# A minibinder against a putative HDIG-domain nucleotidyltransferase

The target is a putative nucleotidyltransferase with an HDIG domain, from Paenibacillaceae.

Target sequence: MSNLIRSELHALGLRKDPATFSHSVRVGLLAQAAARQLGMPEDEERMFTVACSFHDIGKLLVPRELLVKRLPLDERERERIREHPLLGVRLVRRLGWRDPRMIATVRSHHERWDGTGYPDGLSGESIPPWARLCAVFDSFDAMVQSRSYNRVKTMGEAADELRKQSGHQFDPASVELFFSIPEIAIKKIRRYR

Starting binder: MSEELQIDLLLQDYLNSFRKMKKKYEKYYKDESKINYKVVKMMIKKVDGYKKRVKRLIKEELQ

Folding the sequences together gives this model.
Amino acid sequence: MSNLIRSELHALGLRKDPATFSHSVRVGLLAQAAARQLGMPEDEERMFTVACSFHDIGKLLVPRELLVKRLPLDERERERIREHPLLGVRLVRRLGWRDPRMIATVRSHHERWDGTGYPDGLSGESIPPWARLCAVFDSFDAMVQSRSYNRVKTMGEAADELRKQSGHQFDPASVELFFSIPEIAIKKIRRYR
Amino acid sequence: MSEELQIDLLLQDYLNSFRKMKKKYEKYYKDESKINYKVVKMMIKKVDGYKKRVKRLIKEELQ
């Protein structure tokens, strides 16, 4: 029996933790808002929204105990969690995804603009454009929602962190696009639970 | 049991858990804080399609 699979059958934390589903919906709502700022055609907007909503699906194949652990993870445990982008690609292909931009979003949403991310260590414009945007939405939501192990950040504190990490963790153009979204829309998305 | 079947059963369980989202959407939709409910409707529709696909994959894998 593959050691990859056994604990994944118990990794239905998404079902036990409705906040994870709410995160997926909020990231999708942020993606749709950004797509409108970009003037994406309706079909492209839908594909981008779906790709961002499912970016973390690979966590279904990561042992649940690693996802809920409160103590610092060791390097092997971190390596297991870092597998979720590639595991996610496998899952979304089972769901019938074929659009390379959608697949690249799931694969590359943990790449960093500075090249220190994973799984491929892509930097700058080598990172797929949709993945660059997804990284900003994901990080913003994680900072302003109570599911984080750290203190929940205010909108201002999250904005300051995004600005600080622009050109390092995040693509500067993607951060600029995020800030072009009307603040009232962001506030409404933040309240979705 | 094959690795593919194990994965598809896990996906089936995951997708089935979205039924609570549909009920939550109906309650949320009645709330005045309606943020572009089109995304939620689209997600529900996509999940329904994915459930049908995974069900078919499982059937084929059991044959």
């Amino acid at each position: 029996m593959s050691n990859l699979i056994r604990s994944e059958l118990h990794a239905l934390g998404l079902r036990k933790d409705p906040a994870t589903f709410s995160h997926s919906v909020r990231v999708g709502l942020l993606a749709q808002a950004a797509a409108r700022q970009l003037g994406m055609p309706e079909d492209e907007e839908r594909m981008f929204t779906v790709a961002c909503s499912f970016h973390d699906i690979g966590k279904l194949l990561v042992p649940r105990e690693l996802l809920v652990k409160r103590l610092p993870l060791d390097e092997r445990e971190r390596e297991r969690i870092r597998e979720h982008p590639l595991l996610g690609v496998r899952l979304v292909r089972r769901l019938g995804w074929r659009d390379p931009r959608m697949i690249a979003t799931v694969r590359s949403h943990h790449e960093r603009w500075d090249g220190t991310g994973y799984p491929d260590g892509l930097s700058g414009e080598s990172i797929p454009p949709w993945a660059r945007l997804c990284a900003v939405f994901d990080s913003f939501d994680a900072m302003v929602q109570s599911r984080s192990y750290n203190r929940v950040k205010t909108m201002g504190e999250a904005a300051d962190e995004l600005r600080k990490q622009s050109g390092h963790q995040f693509d500067p153009a993607s951060v600029e696009l995020f800030f072009s979204i009307p603040e009232i829309a962001i506030k409404k998305i933040r309240r979705y639970r | 049991m094959s690795e593919e079947l194990q994965i598809d059963l896990l996906l089936q369980d995951y997708l089935n858990s979205f039924r609570k989202m549909k009920k939550k959407y109906e309650k949320y939709y009645k709330d005045e804080s309606k943020i572009n409910y089109k995304v939620v409707k689209m997600m529900i529709k996509k999940v329904d399609g994915y459930k049908k696909r995974v069900k078919r994959l499982i059937k084929e894998e059991l044959q």

All structures and binding outcomes described here are computed predictions, not measurements.

## Round 1

The binder takes leucine in place of Lys22, phenylalanine in place of Tyr25 and glutamate in place of Ile35, which sharply lowers predicted affinity. In the starting design, Ile35 rests against target Tyr192, while the other two make no lasting contact. The variant cannot be placed reliably on the target, so contacts do not explain the loss. The starting design remains the current lead.

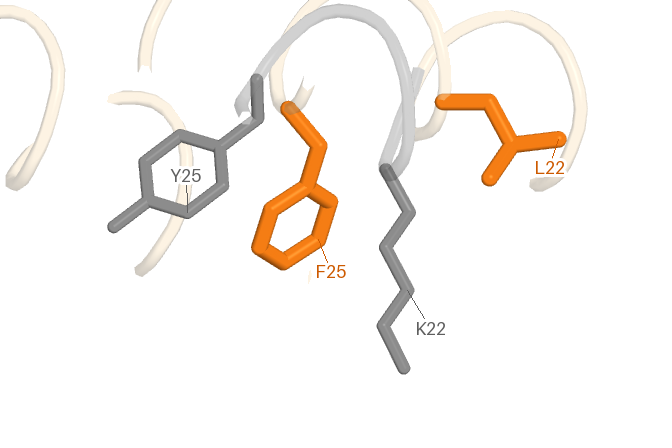
Leucine in place of Lys22 and phenylalanine in place of Tyr25 are overlaid on the earlier pose, old side chains gray and new orange, with no target residue (blue elsewhere) near enough to draw. Each close-up shows one of several predicted models, with close polar atoms joined by dashes; the text counts only contacts that most of the models share.

## Round 2

With methionine in place of Gln6, leucine in place of Asp8 and aspartate in place of Ser17, predicted binding is far worse than that of the current lead. The binder shifts, and position 6 moves from target Ile5 to Leu14. Position 8 loses its salt bridge to target Arg94, though binder Glu4 takes it over. Ser17 lies against target Arg15 and Phe21, whereas aspartate only grazes Lys16 and Phe21. A charge beside that aromatic ring may be costly.

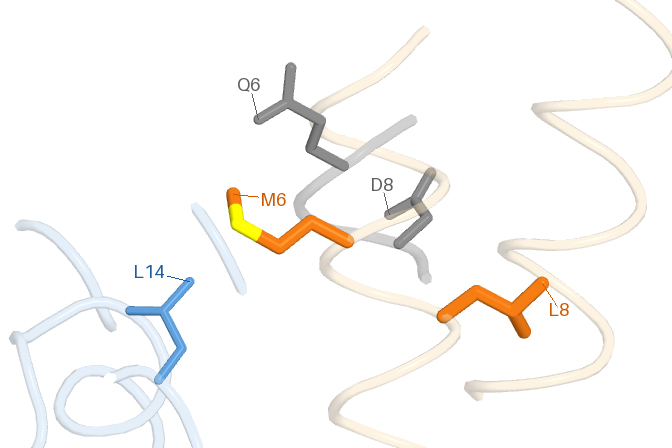
Methionine in place of Gln6 and leucine in place of Asp8 appear with target Leu14, the old binder overlaid on the new pose.

## Round 3

Against the current lead, a variant with lysine in place of Leu10, alanine in place of Tyr14 and leucine in place of Phe18 loses heavily on predicted affinity. The original trio, on the binder's first helix, covers a largely nonpolar target patch including Leu9, Phe21, Ile57 and Leu60. No dependable pose emerges, plausibly because two rings are gone and a charge faces the patch.

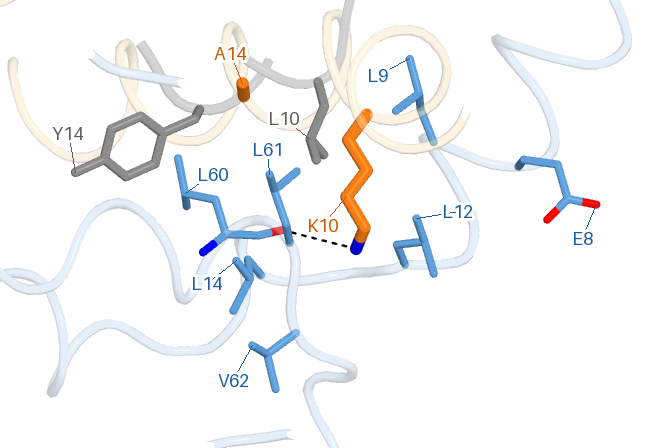
Lysine in place of Leu10 and alanine in place of Tyr14 appear with target Glu8, Leu9, Leu12 and Leu60.

## Round 4

In this model, phenylalanine in place of Tyr25, glutamate in place of Ile35 and glutamate in place of Arg53 appear to leave the binder better at binding. Phe25 gains contact with target Val25, a nonpolar partner that may suit a ring without a hydroxyl. Glu35 lets go of target Tyr192, and Glu53 gives up a hydrogen bond to the backbone of target Arg94.

All three mutations carry forward. Two also occur in round 1, so the contrast points to harm from Leu22, help from Glu53, or both.

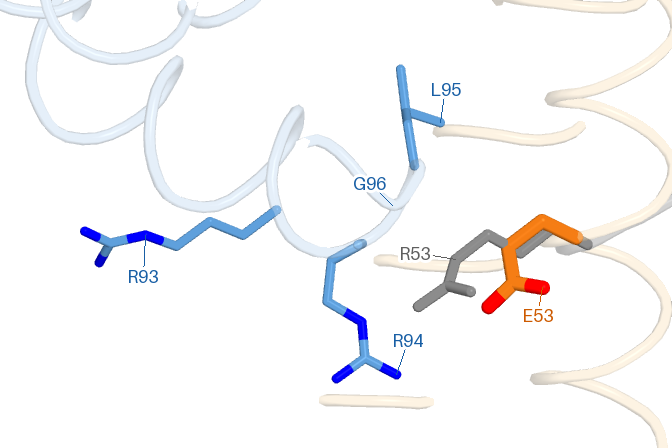
Glutamate in place of Arg53 is shown with target Arg93, Arg94, Leu95 and Gly96.

## Round 5

Introduce valine in place of Leu11, leucine in place of Val40 and leucine in place of Met43, and the result is a predicted decline in binding. Leu11 nestles against target Leu91, Arg94 and Leu95, while the shorter valine merely brushes target Leu60. Both new leucines reach target Phe21 and Val25, but the pose moves and salt bridges to target Arg90 and Arg94 break. The added packing apparently fails to repay these losses.

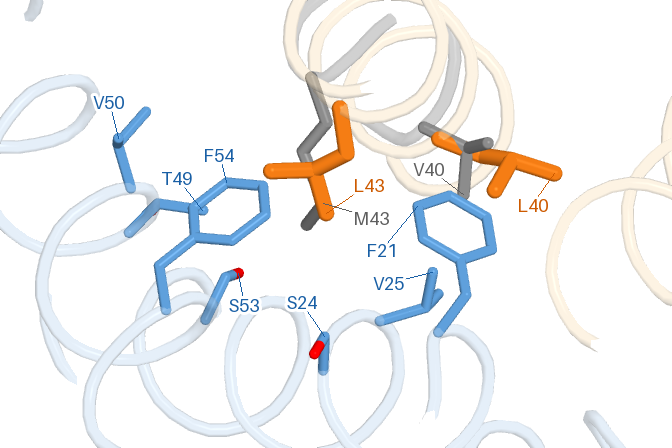
Leucines in place of Val40 and Met43 appear with target Phe21, Val25, Ser53 and Phe54.

## Round 6

Carrying isoleucine in place of Asp13, leucine in place of Tyr14 and phenylalanine in place of Asn36, the binder is severely impaired in predicted binding. In the current lead, Tyr14 spans target Phe21, Phe54, Ile57 and Leu60, Asn36 meets target Leu29, and Asp13 has no stable partner. The variant has no trustworthy pose. As in round 3, losing the Tyr14 ring is a possible cause.

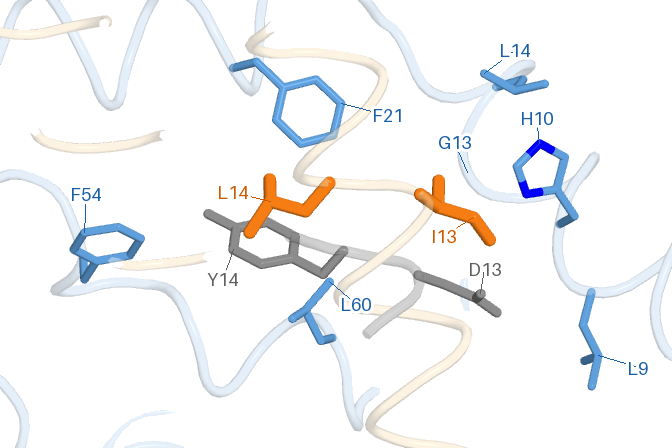
Isoleucine in place of Asp13 and leucine in place of Tyr14 appear with target Leu9, Phe21, Phe54 and Leu60.

## Round 7

Leucine in place of Met1, valine in place of Leu11 and tyrosine in place of Phe18 together lower predicted affinity greatly. In the current lead, Met1 is unengaged, Leu11 sits by target Leu91 and Leu95, and Phe18 touches target Phe21. The variant's placement is uncertain. Valine may underfill its site, and it favors helices less than leucine does; the tyrosine hydroxyl may also be hard to bury.

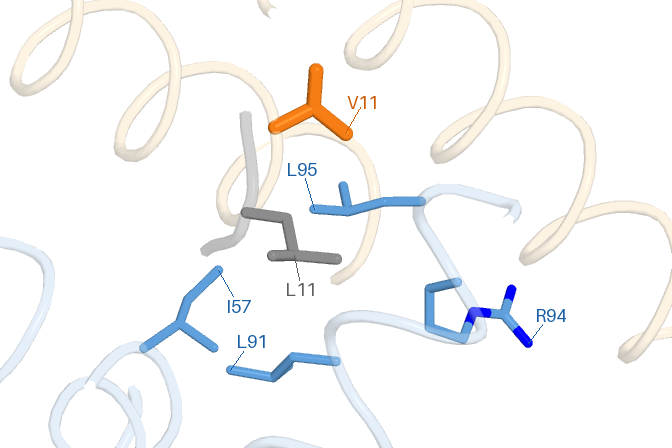
Valine in place of Leu11 is overlaid on the earlier pose with target Ile57, Leu91, Arg94 and Leu95.

## Round 8

With tyrosine in place of Asp8, aspartate in place of Asn36 and leucine in place of Val40, computed binding is much worse than that of the current lead. The salt bridge to target Arg94 passes from binder Asp8 to Glu4. Position 36 trades packing against target Leu29 for a salt bridge with Lys188, and Leu40 settles against target Val25. These reasonable-looking contacts do not account for so large a drop.

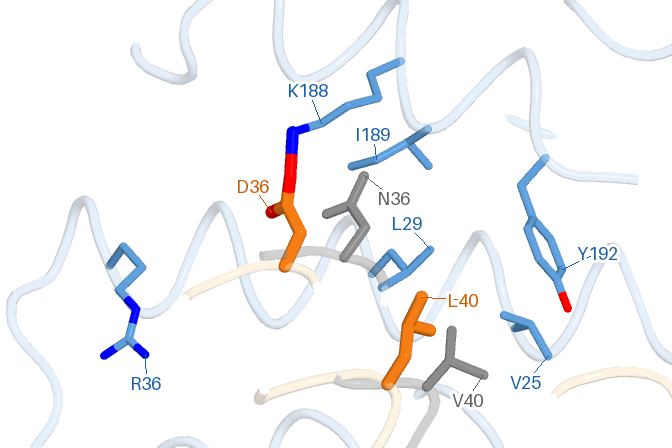
Aspartate in place of Asn36 and leucine in place of Val40 appear with target Val25, Leu29 and Lys188.

## Round 9

Against the current lead, the variant with aspartate in place of Glu3, phenylalanine in place of Tyr50 and serine in place of Leu57 loses badly on modelled affinity. Tyr50 lies against target Phe54, Leu95 and Trp97 and hydrogen-bonds to the last; phenylalanine retains only Leu95. Position 3 loses its salt bridge to target Arg90, and Ser57 scarcely reaches target Arg94. The tyrosine hydroxyl may anchor its ring, though any of these losses could contribute.

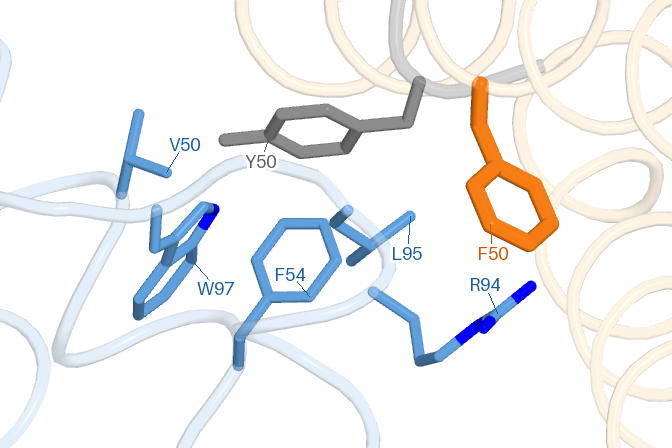
Phenylalanine in place of Tyr50 is shown with target Phe54, Leu95 and Trp97.

## Round 10

In this model, alanine in place of Leu10, arginine in place of Lys20 and lysine in place of Glu32 appear to leave the binder far worse at binding. In the current lead, Leu10 skims target Leu9 and Leu61, Lys20 has no regular partner, and Glu32 pairs with target Arg191. No reliable complex is predicted. Reversing the charge near that arginine and shrinking Leu10 are both plausible causes.

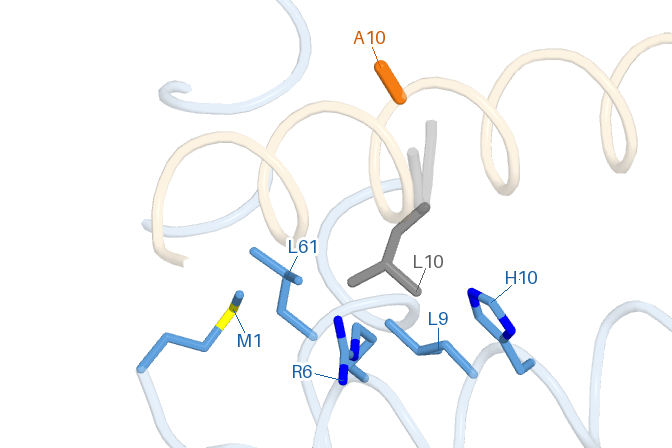
Alanine in place of Leu10 is overlaid on the earlier pose with target Leu9, His10 and Leu61.

## Round 11

Introduce tryptophan in place of Ile7, phenylalanine in place of Leu11 and tyrosine in place of Glu32, and predicted binding declines steeply. Ile7 had lain along target Arg90, near the Leu11 site, and Glu32 had supplied the salt bridge to target Arg191. Without a credible new pose, crowding by the larger rings and loss of that charge pair remain conjectures.

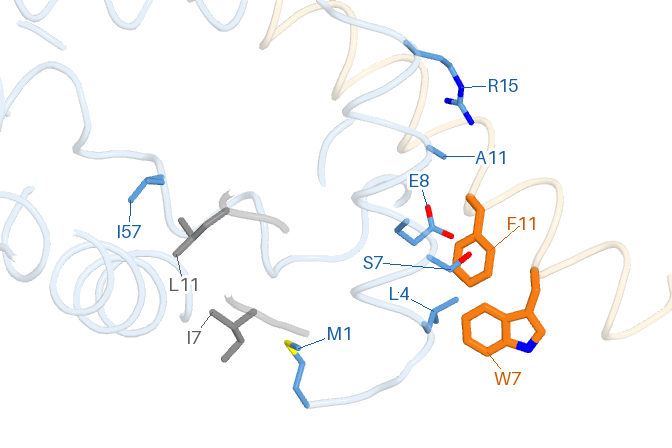
Tryptophan in place of Ile7 and phenylalanine in place of Leu11 are overlaid on the earlier pose with target Leu4, Glu8, Arg15 and Ile57.

## Round 12

Carrying leucine in place of Asp8, asparagine in place of Asp31 and asparagine in place of Lys46, the binder improves on the current lead in predicted binding. Position 8 surrenders its salt bridge to target Arg94, but binder Glu4 pairs with that arginine and Ile7 leans against it. Binder Leu15 gains target Phe54, while binder Glu3 loses target Arg90. Asn46 keeps the contact with target Val50, and position 31 stays unengaged.

The benefit may lie in these neighboring adjustments, and no single mutation can claim it; Leu8 also accompanies the loss in round 2. This variant becomes the current lead.

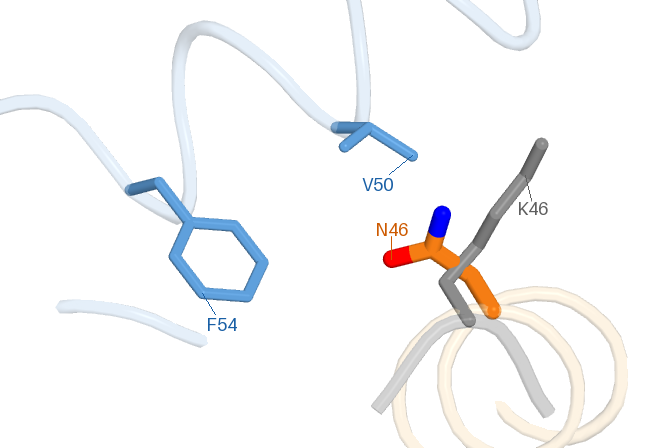
Asparagine in place of Lys46 is shown with target Val50 and Phe54.

## Round 13

Aspartate in place of Leu8, tyrosine in place of Phe25 and isoleucine in place of Glu35 sharply lower expected affinity. In the current lead, Phe25 fits among target Ser22, Val25, Arg26, Leu29 and Tyr192; tyrosine keeps only Tyr192. Glu35 now has a hydrogen bond to target Gln32 and a salt bridge to target Arg36, which isoleucine cannot supply. Asp8 regains target Arg94 as binder Glu4 releases it, apparently offering little compensation.

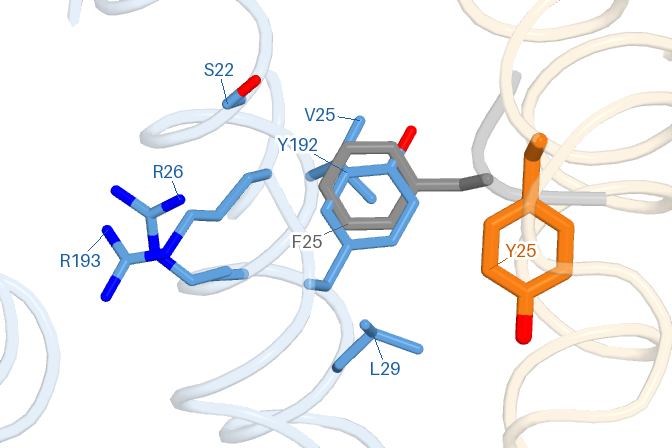
Tyrosine in place of Phe25 is shown with target Ser22, Val25, Arg26, Leu29 and Tyr192.

## Round 14

With arginine in place of Leu8, lysine in place of Leu10 and glutamine in place of Asn36, predicted binding is far worse than that of the current lead. Arg8 brings a like charge close to target Arg94. Leu10 contacts target Leu9, Leu12 and Leu60, whereas lysine meets Leu9 and Leu14. Gln36 preserves the contact with target Leu29, so repulsion and poorer nonpolar packing are the likelier explanations.

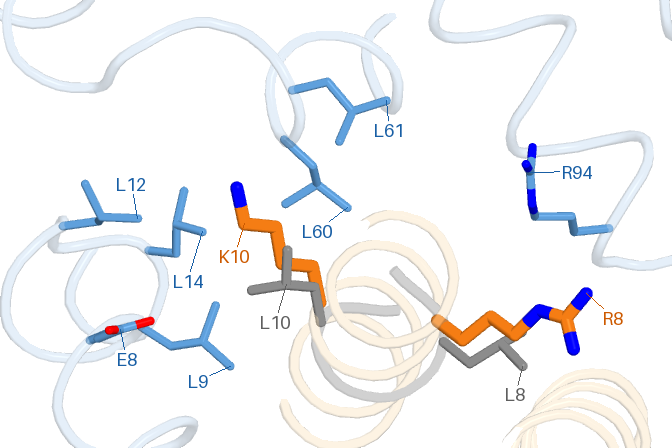
Arginine in place of Leu8 and lysine in place of Leu10 appear with target Leu9, Leu12, Leu60 and Arg94.

## Round 15

Against the current lead, the variant with tyrosine in place of Phe25, isoleucine in place of Glu35 and arginine in place of Glu53 loses heavily on computed affinity. Arg53 recovers its hydrogen bond to the backbone of target Arg94. However, Tyr25 only grazes target Val25 and Tyr192, and Ile35 hardly meets target Gln32 and Arg36. Round 13 shares these two reversions, suggesting that Phe25, Glu35 or both matter.

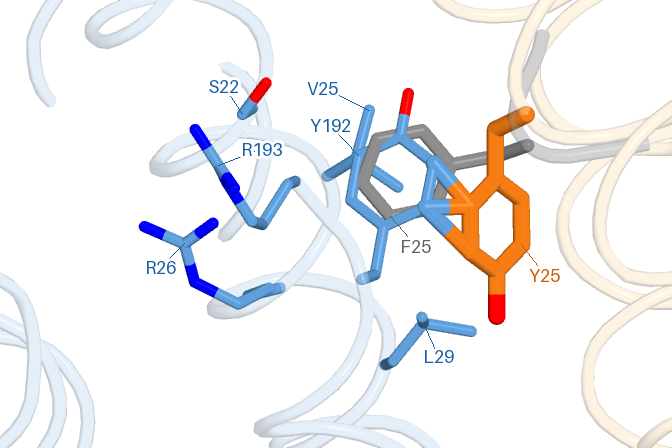
Tyrosine in place of Phe25 appears with target Val25, Leu29, Tyr192 and Arg193.

## Round 16

In this model, glutamate in place of Gln6, asparagine in place of Ser17 and phenylalanine in place of Tyr28 appear to leave binding about the same. Position 6 exchanges a glancing contact with target Ile5 for one with Arg6. Asn17 retains target Phe21 and adds Lys16, while Phe28 retains target Tyr192 and adds Arg191. Preserving the existing packing may explain the tolerance. The current lead stands.

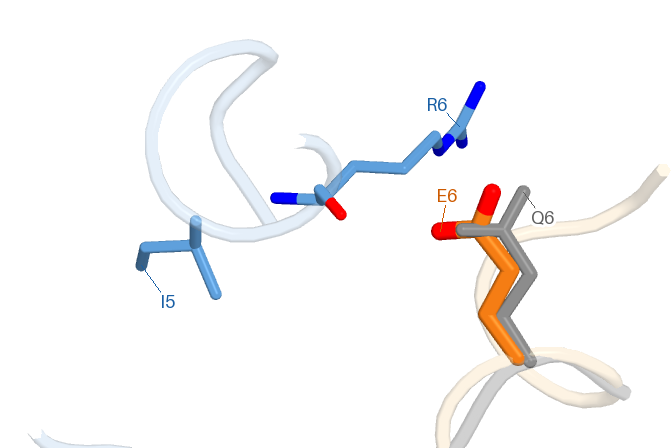
Glutamate in place of Gln6 is shown with target Ile5 and Arg6.

## Round 17

Introduce valine in place of Ile7, glutamine in place of Asp13 and valine in place of Phe18, and the result is a large predicted decline in binding. Phe18 reaches target Phe21, Ser24, Val25, Ser53 and Phe54; valine holds only Phe21. Val7 loses target Arg94, Gln13 lacks the current lead's salt bridge to target Arg15, and the binder shifts. The smaller side chains probably leave the interface underfilled.

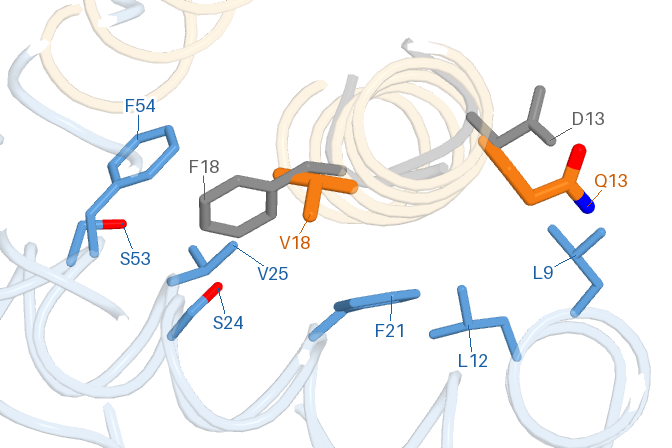
Glutamine in place of Asp13 and valine in place of Phe18 appear with target Leu12, Phe21, Val25 and Phe54.

## What the predictions favor

The best design combines the mutations of rounds 4 and 12 and is predicted to bind far better than the starting binder, with a confidently modelled interface.

Final binder: MSEELQILLLLQDYLNSFRKMKKKFEKYYKNESKENYKVVKMMIKNVDGYKKEVKRLIKEELQ

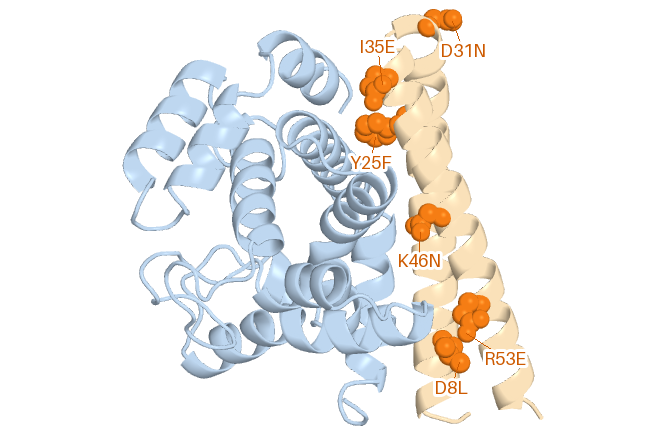
The final complex shows the target in pale blue and the binder in pale orange, with side chains that differ from the start as orange spheres.

Because the mutations come in groups, preferences at single positions are inferences. On the binder's first helix, the predictions favor leucines at 10 and 11 against the target's leucine-rich patches, and the rings of Tyr14 and Phe18 around target Phe21 and Phe54. At 25 they favor phenylalanine, beside target Val25 and Leu29. On the second helix, Val39, Met42 and Met43 continue the nonpolar face, and Tyr50 offers a hydroxyl to target Trp97.

Around this core, acidic binder residues meet target arginines: Glu4 with Arg94, Asp13 with Arg15, and Glu35 with Arg36. Binder positions 6, 17 and 28 appear to tolerate conservative changes.

The predictions disfavor designs that shrink the rings at binder positions 14 or 18, resize Leu11, put lysine or alanine at 10, or place positive charge at 8 or 32. They favor a ring hydroxyl where it has a partner, as at 50, and a bare ring where the fit appears to be nonpolar, as at 25.